Researcher: The surface this minibinder covers on MutH, a DNA mismatch repair protein from Escherichia coli, runs from a helix near the N terminus, across strands and loops, to the C-terminal helix.

The target sequence is SQPRPLLSPPETEEQLLAQAQQLSGYTLGELAALVGLVTPENLKRDKGWIGVLLEIWLGASAGSKPEQDFAALGVELKTIPVDSLGRPLETTFVCVAPLTGNSGVTWETSHVRHKLKRVLWIPVEGERSIPLAQRRVGSPLLWSPNEEEDRQLREDWEELMDMIVLGQVERITARHGEYLQIRPKAANAKALTEAIGARGERILTLPRGFYLKKNFTSALLARHFLIQ

The 72-residue binder starts as MTLEEKVKLLYKVVKEKLKRDGKPYDISFIYIFIIGDKKMSPEEKVEFLYDYLKRIGFSDEEIEEGLKKFEE

A model of the two together, with the target as the first chain:
Amino acid sequence: SQPRPLLSPPETEEQLLAQAQQLSGYTLGELAALVGLVTPENLKRDKGWIGVLLEIWLGASAGSKPEQDFAALGVELKTIPVDSLGRPLETTFVCVAPLTGNSGVTWETSHVRHKLKRVLWIPVEGERSIPLAQRRVGSPLLWSPNEEEDRQLREDWEELMDMIVLGQVERITARHGEYLQIRPKAANAKALTEAIGARGERILTLPRGFYLKKNFTSALLARHFLIQ
Amino acid sequence: MTLEEKVKLLYKVVKEKLKRDGKPYDISFIYIFIIGDKKMSPEEKVEFLYDYLKRIGFSDEEIEEGLKKFEE
């Protein structure tokens, strides 16, 4: 029968995953219509729209920012736009990259590690040729980094944070990091923030975010579904 | 066997074939959009998986042999 949204936050990971699985195969348009929303033509002015739709369906707490989407469970919701072969089309935003105030921060206490500790991934068709309303929601997965993934993410994070602390933030490129990268956030240019310059001086630069590279998310999807 | 069970066995046959062909990661779309789909009937999933296996080189005999191999 027809799925229904959860009216309150799920109490267990099993309940959350089961609800997310019920959405598999439905289009974004169908899910929107069932909760009384109109699907926008595109995401240009509504970049977070898919996330909001799925949060409604999954019973996420209203005003879940900056907290975890399912705070009682310690779970973050992340969508992955994928192509016709199930391969990620985009990098995945993790969190803001702090450019100052990093004294004493370790991988273990980092926001990156916290945000990636437990994730509900929901693949969604993302090819531009598919109108937004017709894009299907795929099968979800609950995930935490395995030992090798955590080791590499730590190495990437340490490399990138060393560059920030040593005043090299403006030299960070996509070639740094195996799985994790730093990029300017997609924002207007007026949102400059402080960072450390090459001589230790205060500089202004665009805010940065931590993102997972597509090779990471592609591998985690493939590994998860091979063992199913 | 039920159709739901047949879907599971056919999925194992697909996985084994893709591993043998050096394309294990191609399994992602099969699970994401076919196996886990909640709108498709089990009959529709069986039809898709049979057709997919034939397109990647299996005969009807090879598919049935694979099903028997994984039936336990």

What are the comparisons based on?

Modeller: Structures and outcomes alike are computed, with binding judged by how a prediction model scores the interface, so nothing here is measured. Each mutant is made from the reference, the best design so far, and compared with it. Replacements carry forward only when a mutant becomes the reference.

Researcher: Binder loop residue K38 rests against target Q21 and Q22 and shares a backbone hydrogen bond with S24. What does K38Q do?

Modeller: It is predicted to bind more tightly and becomes the reference. Glutamine keeps those contacts and also packs against target S24, so a shorter, neutral side chain may fit this polar edge better.

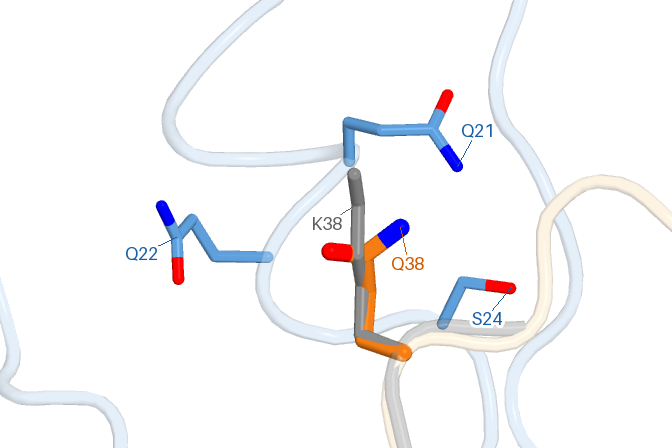
K38Q beside target Q21, Q22 and S24, with the old side chain gray, the new one orange and target residues blue. The close-ups each come from a single predicted structure, whose polar contacts are dashed; the text goes by what most predictions agree on, which may be fewer bonds.

Researcher: What about I27L, S28A, G36R and D37H together? Binder I27 touches target L226, S28 hydrogen-bonds to the backbone of target A222, and the G36 backbone bonds to target Q21 and S24. Binder D37 only grazes the surface.

Modeller: The predicted loss is large, and the binder cannot be placed reliably. Arginine may crowd the close approach that glycine allows, but no single replacement can be blamed.

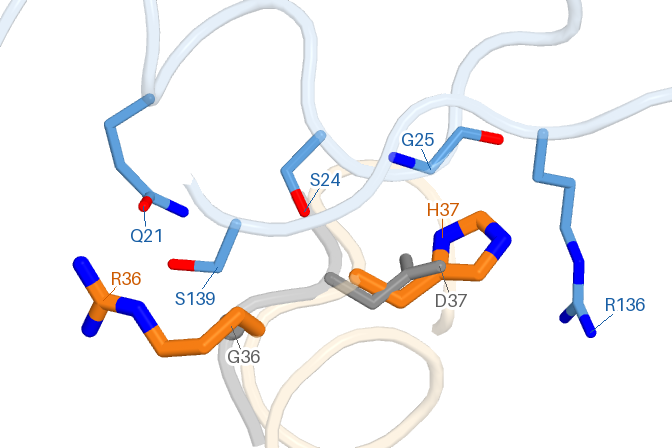
G36R and D37H with target Q21, S24, G25, R136 and S139.

Researcher: Suppose Y25N is paired with S28A. Binder Y25 lies against target A219 and A222, beside the serine's hydrogen bond.

Modeller: That mutant is inferior by the score and sits differently. The N25 backbone bonds to target R136, while A28 just brushes target S84. Changing both contacts with the C-terminal helix may let the binder shift.

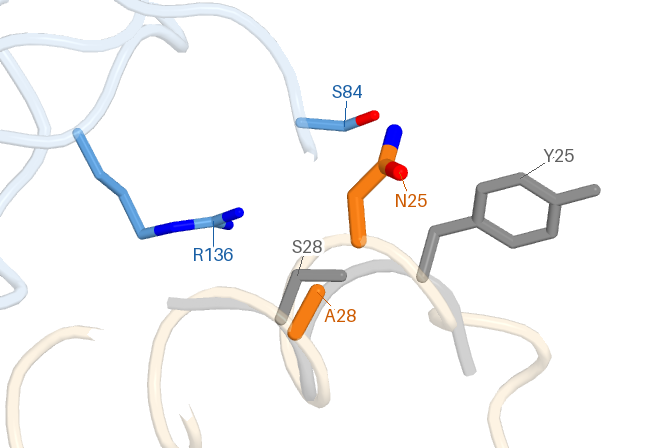
Y25N and S28A near target S84 and R136, with the old binder laid onto the new pose.

Researcher: And Y25N with D37S? The aspartate skims target S24, G25, R136 and S139.

Modeller: Predicted binding is about the same. N25 still touches target A222, and S37 stays at the fringe, suggesting that neither the ring nor the negative charge is essential.

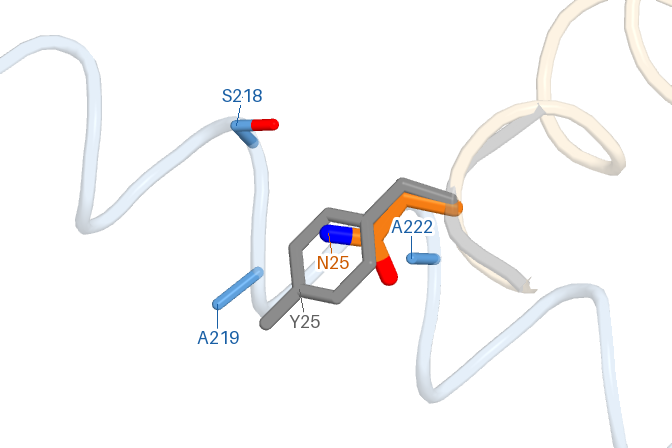
Y25N with target S218, A219 and A222.

Researcher: What happens with S28A alone, which removes the hydroxyl bonded to target A222?

Modeller: The score hardly moves. Alanine settles against target F225, and binder Y25 picks up target R87 and S218, while binder P24 and I27 leave target L226. The new packing may offset what is lost.

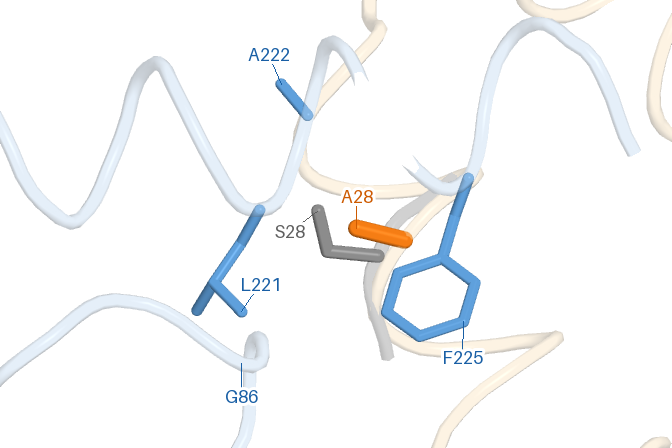
S28A among target G86, L221, A222 and F225.

Researcher: Consider F29Q, Y31V, G36H and Q38L. Binder F29 touches target L85, Y31 meets target S139, F225 and Q228, and binder G36 and Q38 both bond to target S24.

Modeller: Together they are expected to hurt greatly, and no dependable pose emerges. Removing aromatic packing while adding bulk at the glycine is a plausible cause, though the effects cannot be separated.

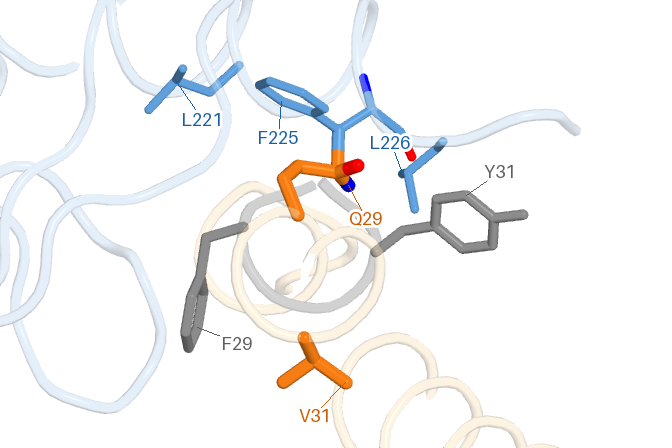
F29Q and Y31V near target L221, F225 and L226, with the old binder overlaid on the new pose.

Researcher: How does S28A fare with F29K, changing the residues that meet target A222 and L85?

Modeller: It is predicted to bind more weakly. Lysine touches target S84 and L85 and bonds to the S84 backbone, but A28 makes little contact and binder K15 loses target L226. Since S28A alone is neutral, lysine probably substitutes poorly for the ring.

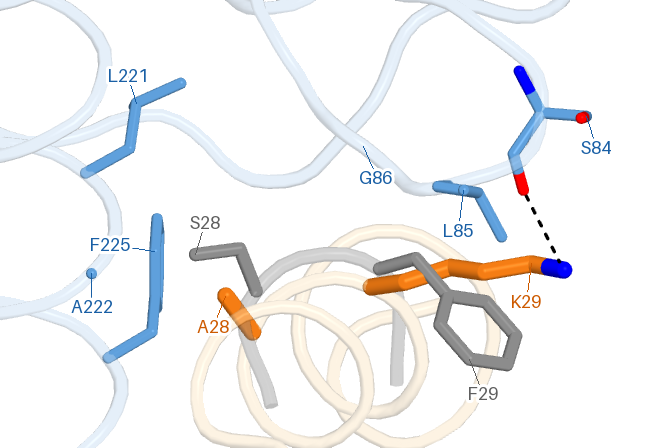
F29K and S28A with target S84, L85, G86, L221, A222 and F225.

Researcher: Binder loop residue K39 lies over target G25 and Y26 and forms a salt bridge with E30. What about K39L?

Modeller: That is far inferior by the score. The binder adopts another pose, with leucine against target H224. Leucine cannot pair with the glutamate, which suggests that the salt bridge helps position the binder.

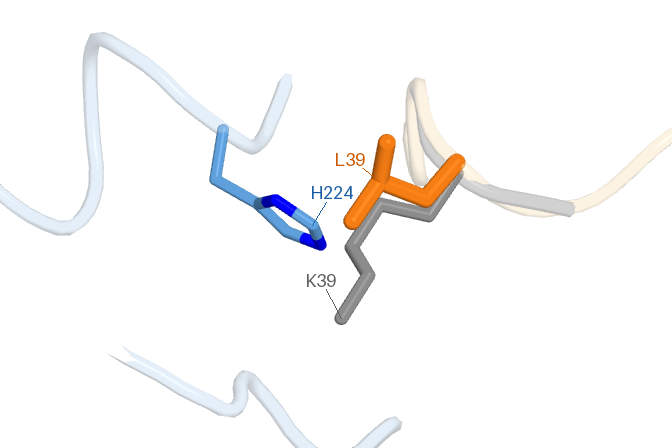
K39L and target H224, with the old binder laid onto the new pose.

Researcher: Y11F with S28A removes the hydroxyls that bond to the target backbone at F225 and A222. What follows?

Modeller: There is no appreciable predicted change. F11, in the first helix, has no stable target contact, while A28 meets target G86 and F225 and binder Y31 gains a bond to target H224. Both hydroxyls appear dispensable.

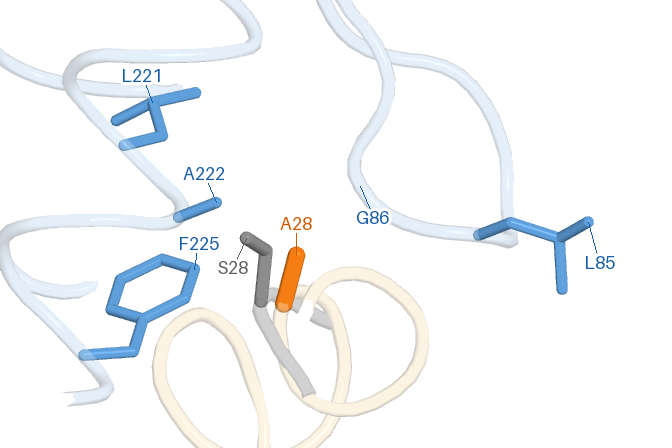
S28A with target L85, G86, L221, A222 and F225.

Researcher: What does D37A do to that light loop contact with target S24, G25, R136 and S139?

Modeller: The mutant scores about level with the reference. Alanine still grazes all but R136. Contacts shift elsewhere, but this side chain seems to contribute little.

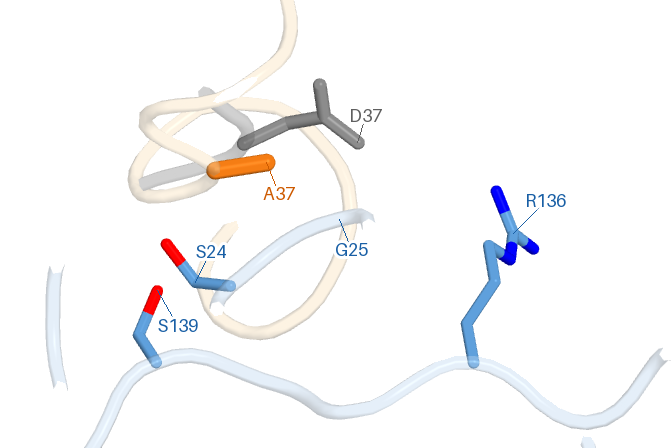
D37A beside target S24, G25, R136 and S139.

Researcher: Take Y11E and Y25V, replacing the tyrosine bonded to target F225 and the one lying on target A219 and A222.

Modeller: The pair brings a predicted loss. E11 finds no lasting partner, V25 touches target R87, and binder K15 and I27 lose target L226. A looser hold on the C-terminal helix could explain it, though neither replacement is isolated.

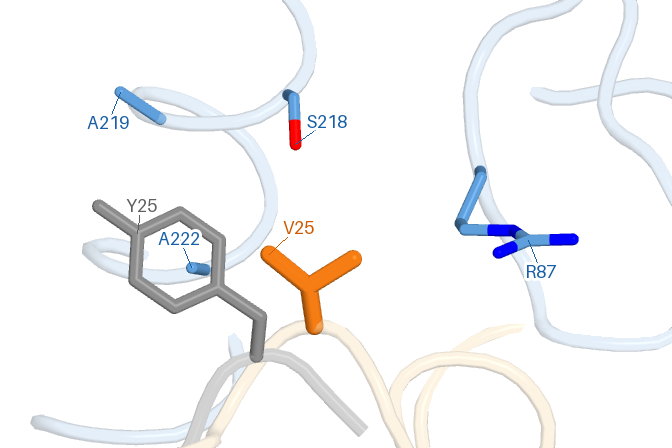
Y25V with target R87, S218, A219 and A222.

Researcher: Binder I32, in the second helix, nestles against target P123, G138 and F225, with its backbone bonded to S139. How does I32Y compare?

Modeller: It is expected to hurt. The backbone bonds remain, and tyrosine reaches target L221 and H224, bonding to the L221 backbone. However, it leaves G138 and F225, and binder Y31 stops packing against target S139. The ring may be too bulky to fit without disturbing its neighbours.

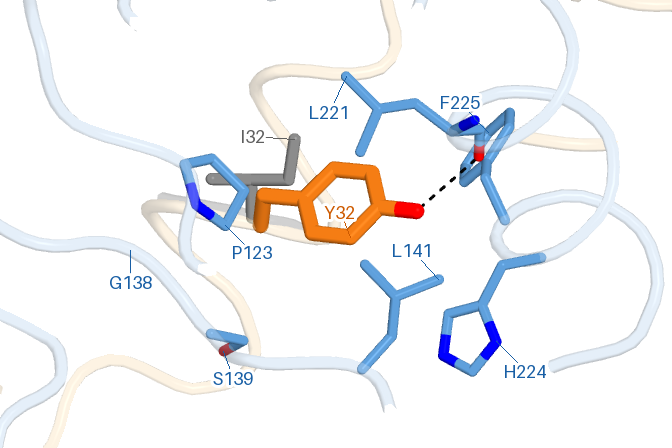
I32Y among target P123, G138, S139, L221, H224 and F225.

Researcher: Next door, binder F33 sits against target V82, E125, R136 and G138. What about F33Q?

Modeller: This mutant is predicted to bind much more weakly. Glutamine hydrogen-bonds to target R136 but loses the packing. The site probably needs a broad nonpolar face to cover the valine and the carbon portions of the charged side chains.

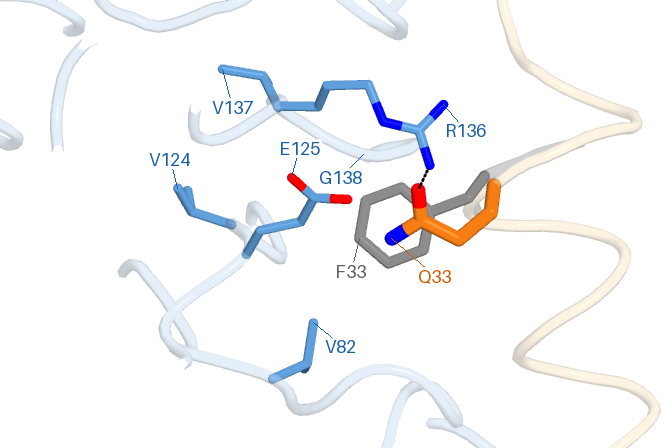
F33Q with target V82, V124, E125, R136, V137 and G138.

Researcher: K39F puts a ring where lysine meets target G25, Y26 and E30. How does that fare?

Modeller: It is inferior by the score. The pose changes, and phenylalanine ends up against target H224, as leucine does. Both results point to a need for the positive charge near target E30.

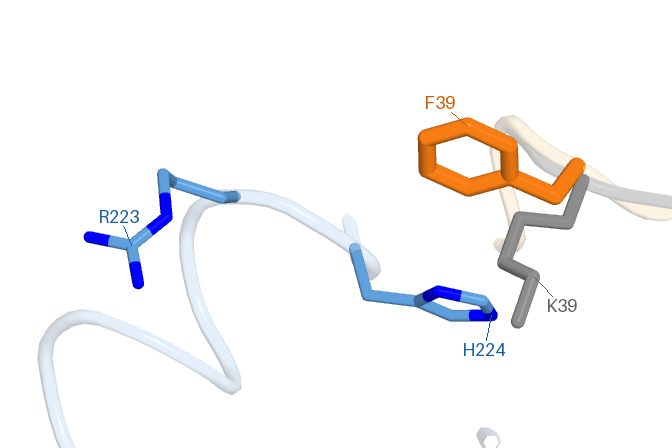
K39F near target R223 and H224, with the old binder overlaid on the new pose.

Researcher: And F33K, given that the ring's target neighbours include both E125 and R136?

Modeller: It produces a large predicted loss, with a placement too uncertain to read contacts from. As with glutamine, the missing ring is the likely cause, and a possible charge pair apparently does not compensate.

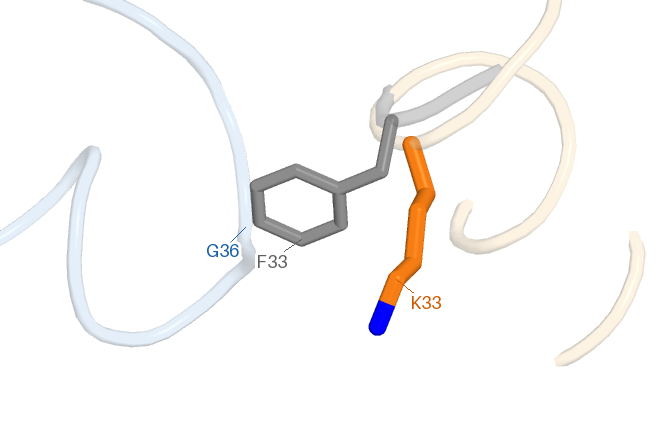
F33K and the target's own G36, with the old binder laid onto the new pose.

Researcher: What about P24V with I32Q? The proline touches target L226, and the isoleucine target P123, G138 and F225.

Modeller: The combination is predicted to bind more weakly. V24 retains target L226, while Q32 keeps its bonds to target S139 and adds one to the G86 backbone, but leaves G138. Burying an amide may be costly, or losing proline may alter the helix; the pair leaves that open.

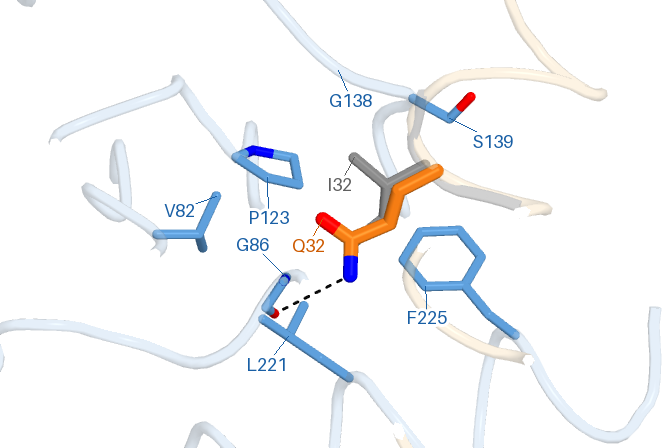
I32Q among target V82, G86, P123, G138, S139, L221 and F225.

Researcher: Now combine Y25N, S28A, F29Y and F48Y. Binder Y25 and S28 meet the target helix around A222, F29 touches target L85, and F48, in the third helix, has no consistent target contact.

Modeller: This mutant is superior by the score and becomes the reference, carrying all four replacements along with K38Q. N25 hydrogen-bonds to target G86 and S218, and A28 fits against target L221 and F225. Y29 lies on target S84 and G86 and bonds to R136, while Y48 stays out of the interface. Y25N with S28A is a predicted loss by itself, so context matters. The hydroxyl of Y29 may steady a pose that suits both, although F48Y cannot be ruled out.

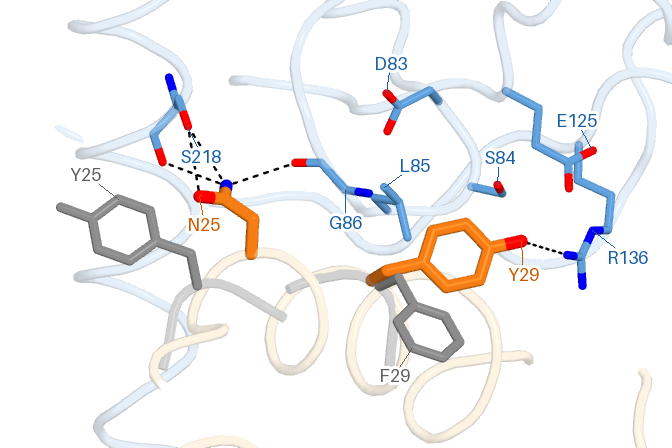
Y25N and F29Y with target D83, S84, L85, G86, E125, R136 and S218.

Researcher: From there, what do Y29R and K69R do? The tyrosine contacts target S84, G86 and R136, while K69, in the binder's fourth helix, has no regular target partner.

Modeller: Predicted binding is essentially unchanged. R29 packs along the same loop and forms a salt bridge with target E125, but sits near the positive R136, so attraction and repulsion may cancel. R69 remains unengaged.

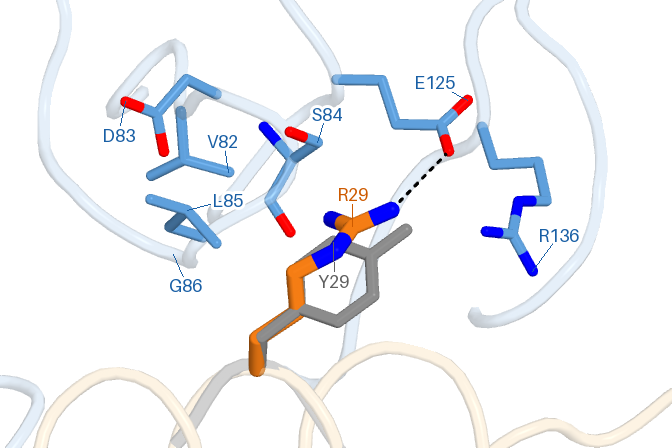
Y29R with target S84, L85, G86, E125 and R136.

Researcher: What about I32A with D37S? The isoleucine still lies against target P123, G138 and F225, and the aspartate still only skims the surface.

Modeller: They give a predicted gain, and both enter the reference. A32 keeps target F225 and the bonds to S139, and its backbone gains a bond to target S24. S37 remains peripheral, while binder Y29 gains a bond to target E125. A smaller residue at 32 may let the helix seat more closely. Earlier neutral results with D37S and D37A point toward I32A, but it is not isolated here.

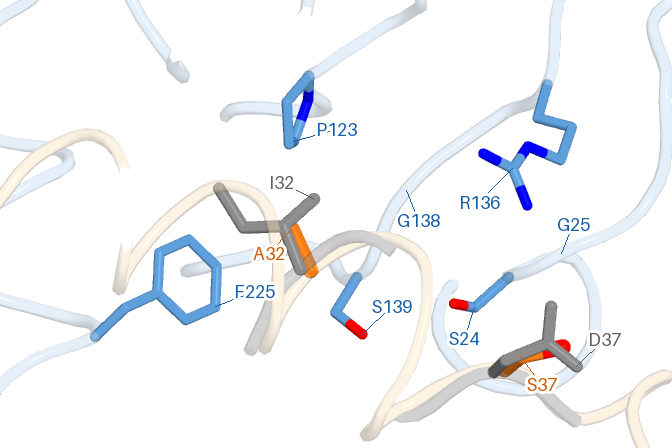
I32A and D37S with target S24, G25, P123, R136, G138, S139 and F225.

Researcher: Which design is best overall?

Modeller: That one, which is far superior to the start by the score and has a confidently predicted interface. It carries Y25N, S28A, F29Y, I32A, D37S, K38Q and F48Y.

Its sequence is MTLEEKVKLLYKVVKEKLKRDGKPNDIAYIYAFIIGSQKMSPEEKVEYLYDYLKRIGFSDEEIEEGLKKFEE

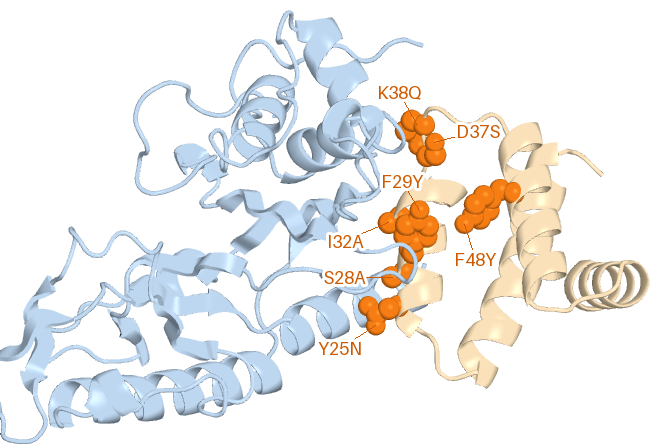
The whole final complex, with the target pale blue, the binder pale orange and side chains that differ from the start as orange spheres.

Researcher: So what does this target want from a binder?

Modeller: The predictions favor an interface carried by the binder's second helix and the following loop. The clearest preferences are an aromatic ring at 33, against target V82, E125, R136 and G138, and a positive side chain at 39, paired with target E30. Glutamine is favored over lysine at 38.

With evidence from combined replacements, they also favor alanines at 28 and 32 against target F225, asparagine at 25 linking target G86 and S218, and tyrosine at 29 bonding to target E125 and R136. Glycine at binder 36 seems worth keeping, though it is only changed alongside other residues, whereas 37 tolerates alanine or serine.

They disfavor glutamine or lysine at 33, hydrophobic residues at 39 and a bulky ring at 32. A new hydrogen bond is not enough on its own: F33Q and I32Y each add one while giving up existing packing, and both are predicted to bind more weakly.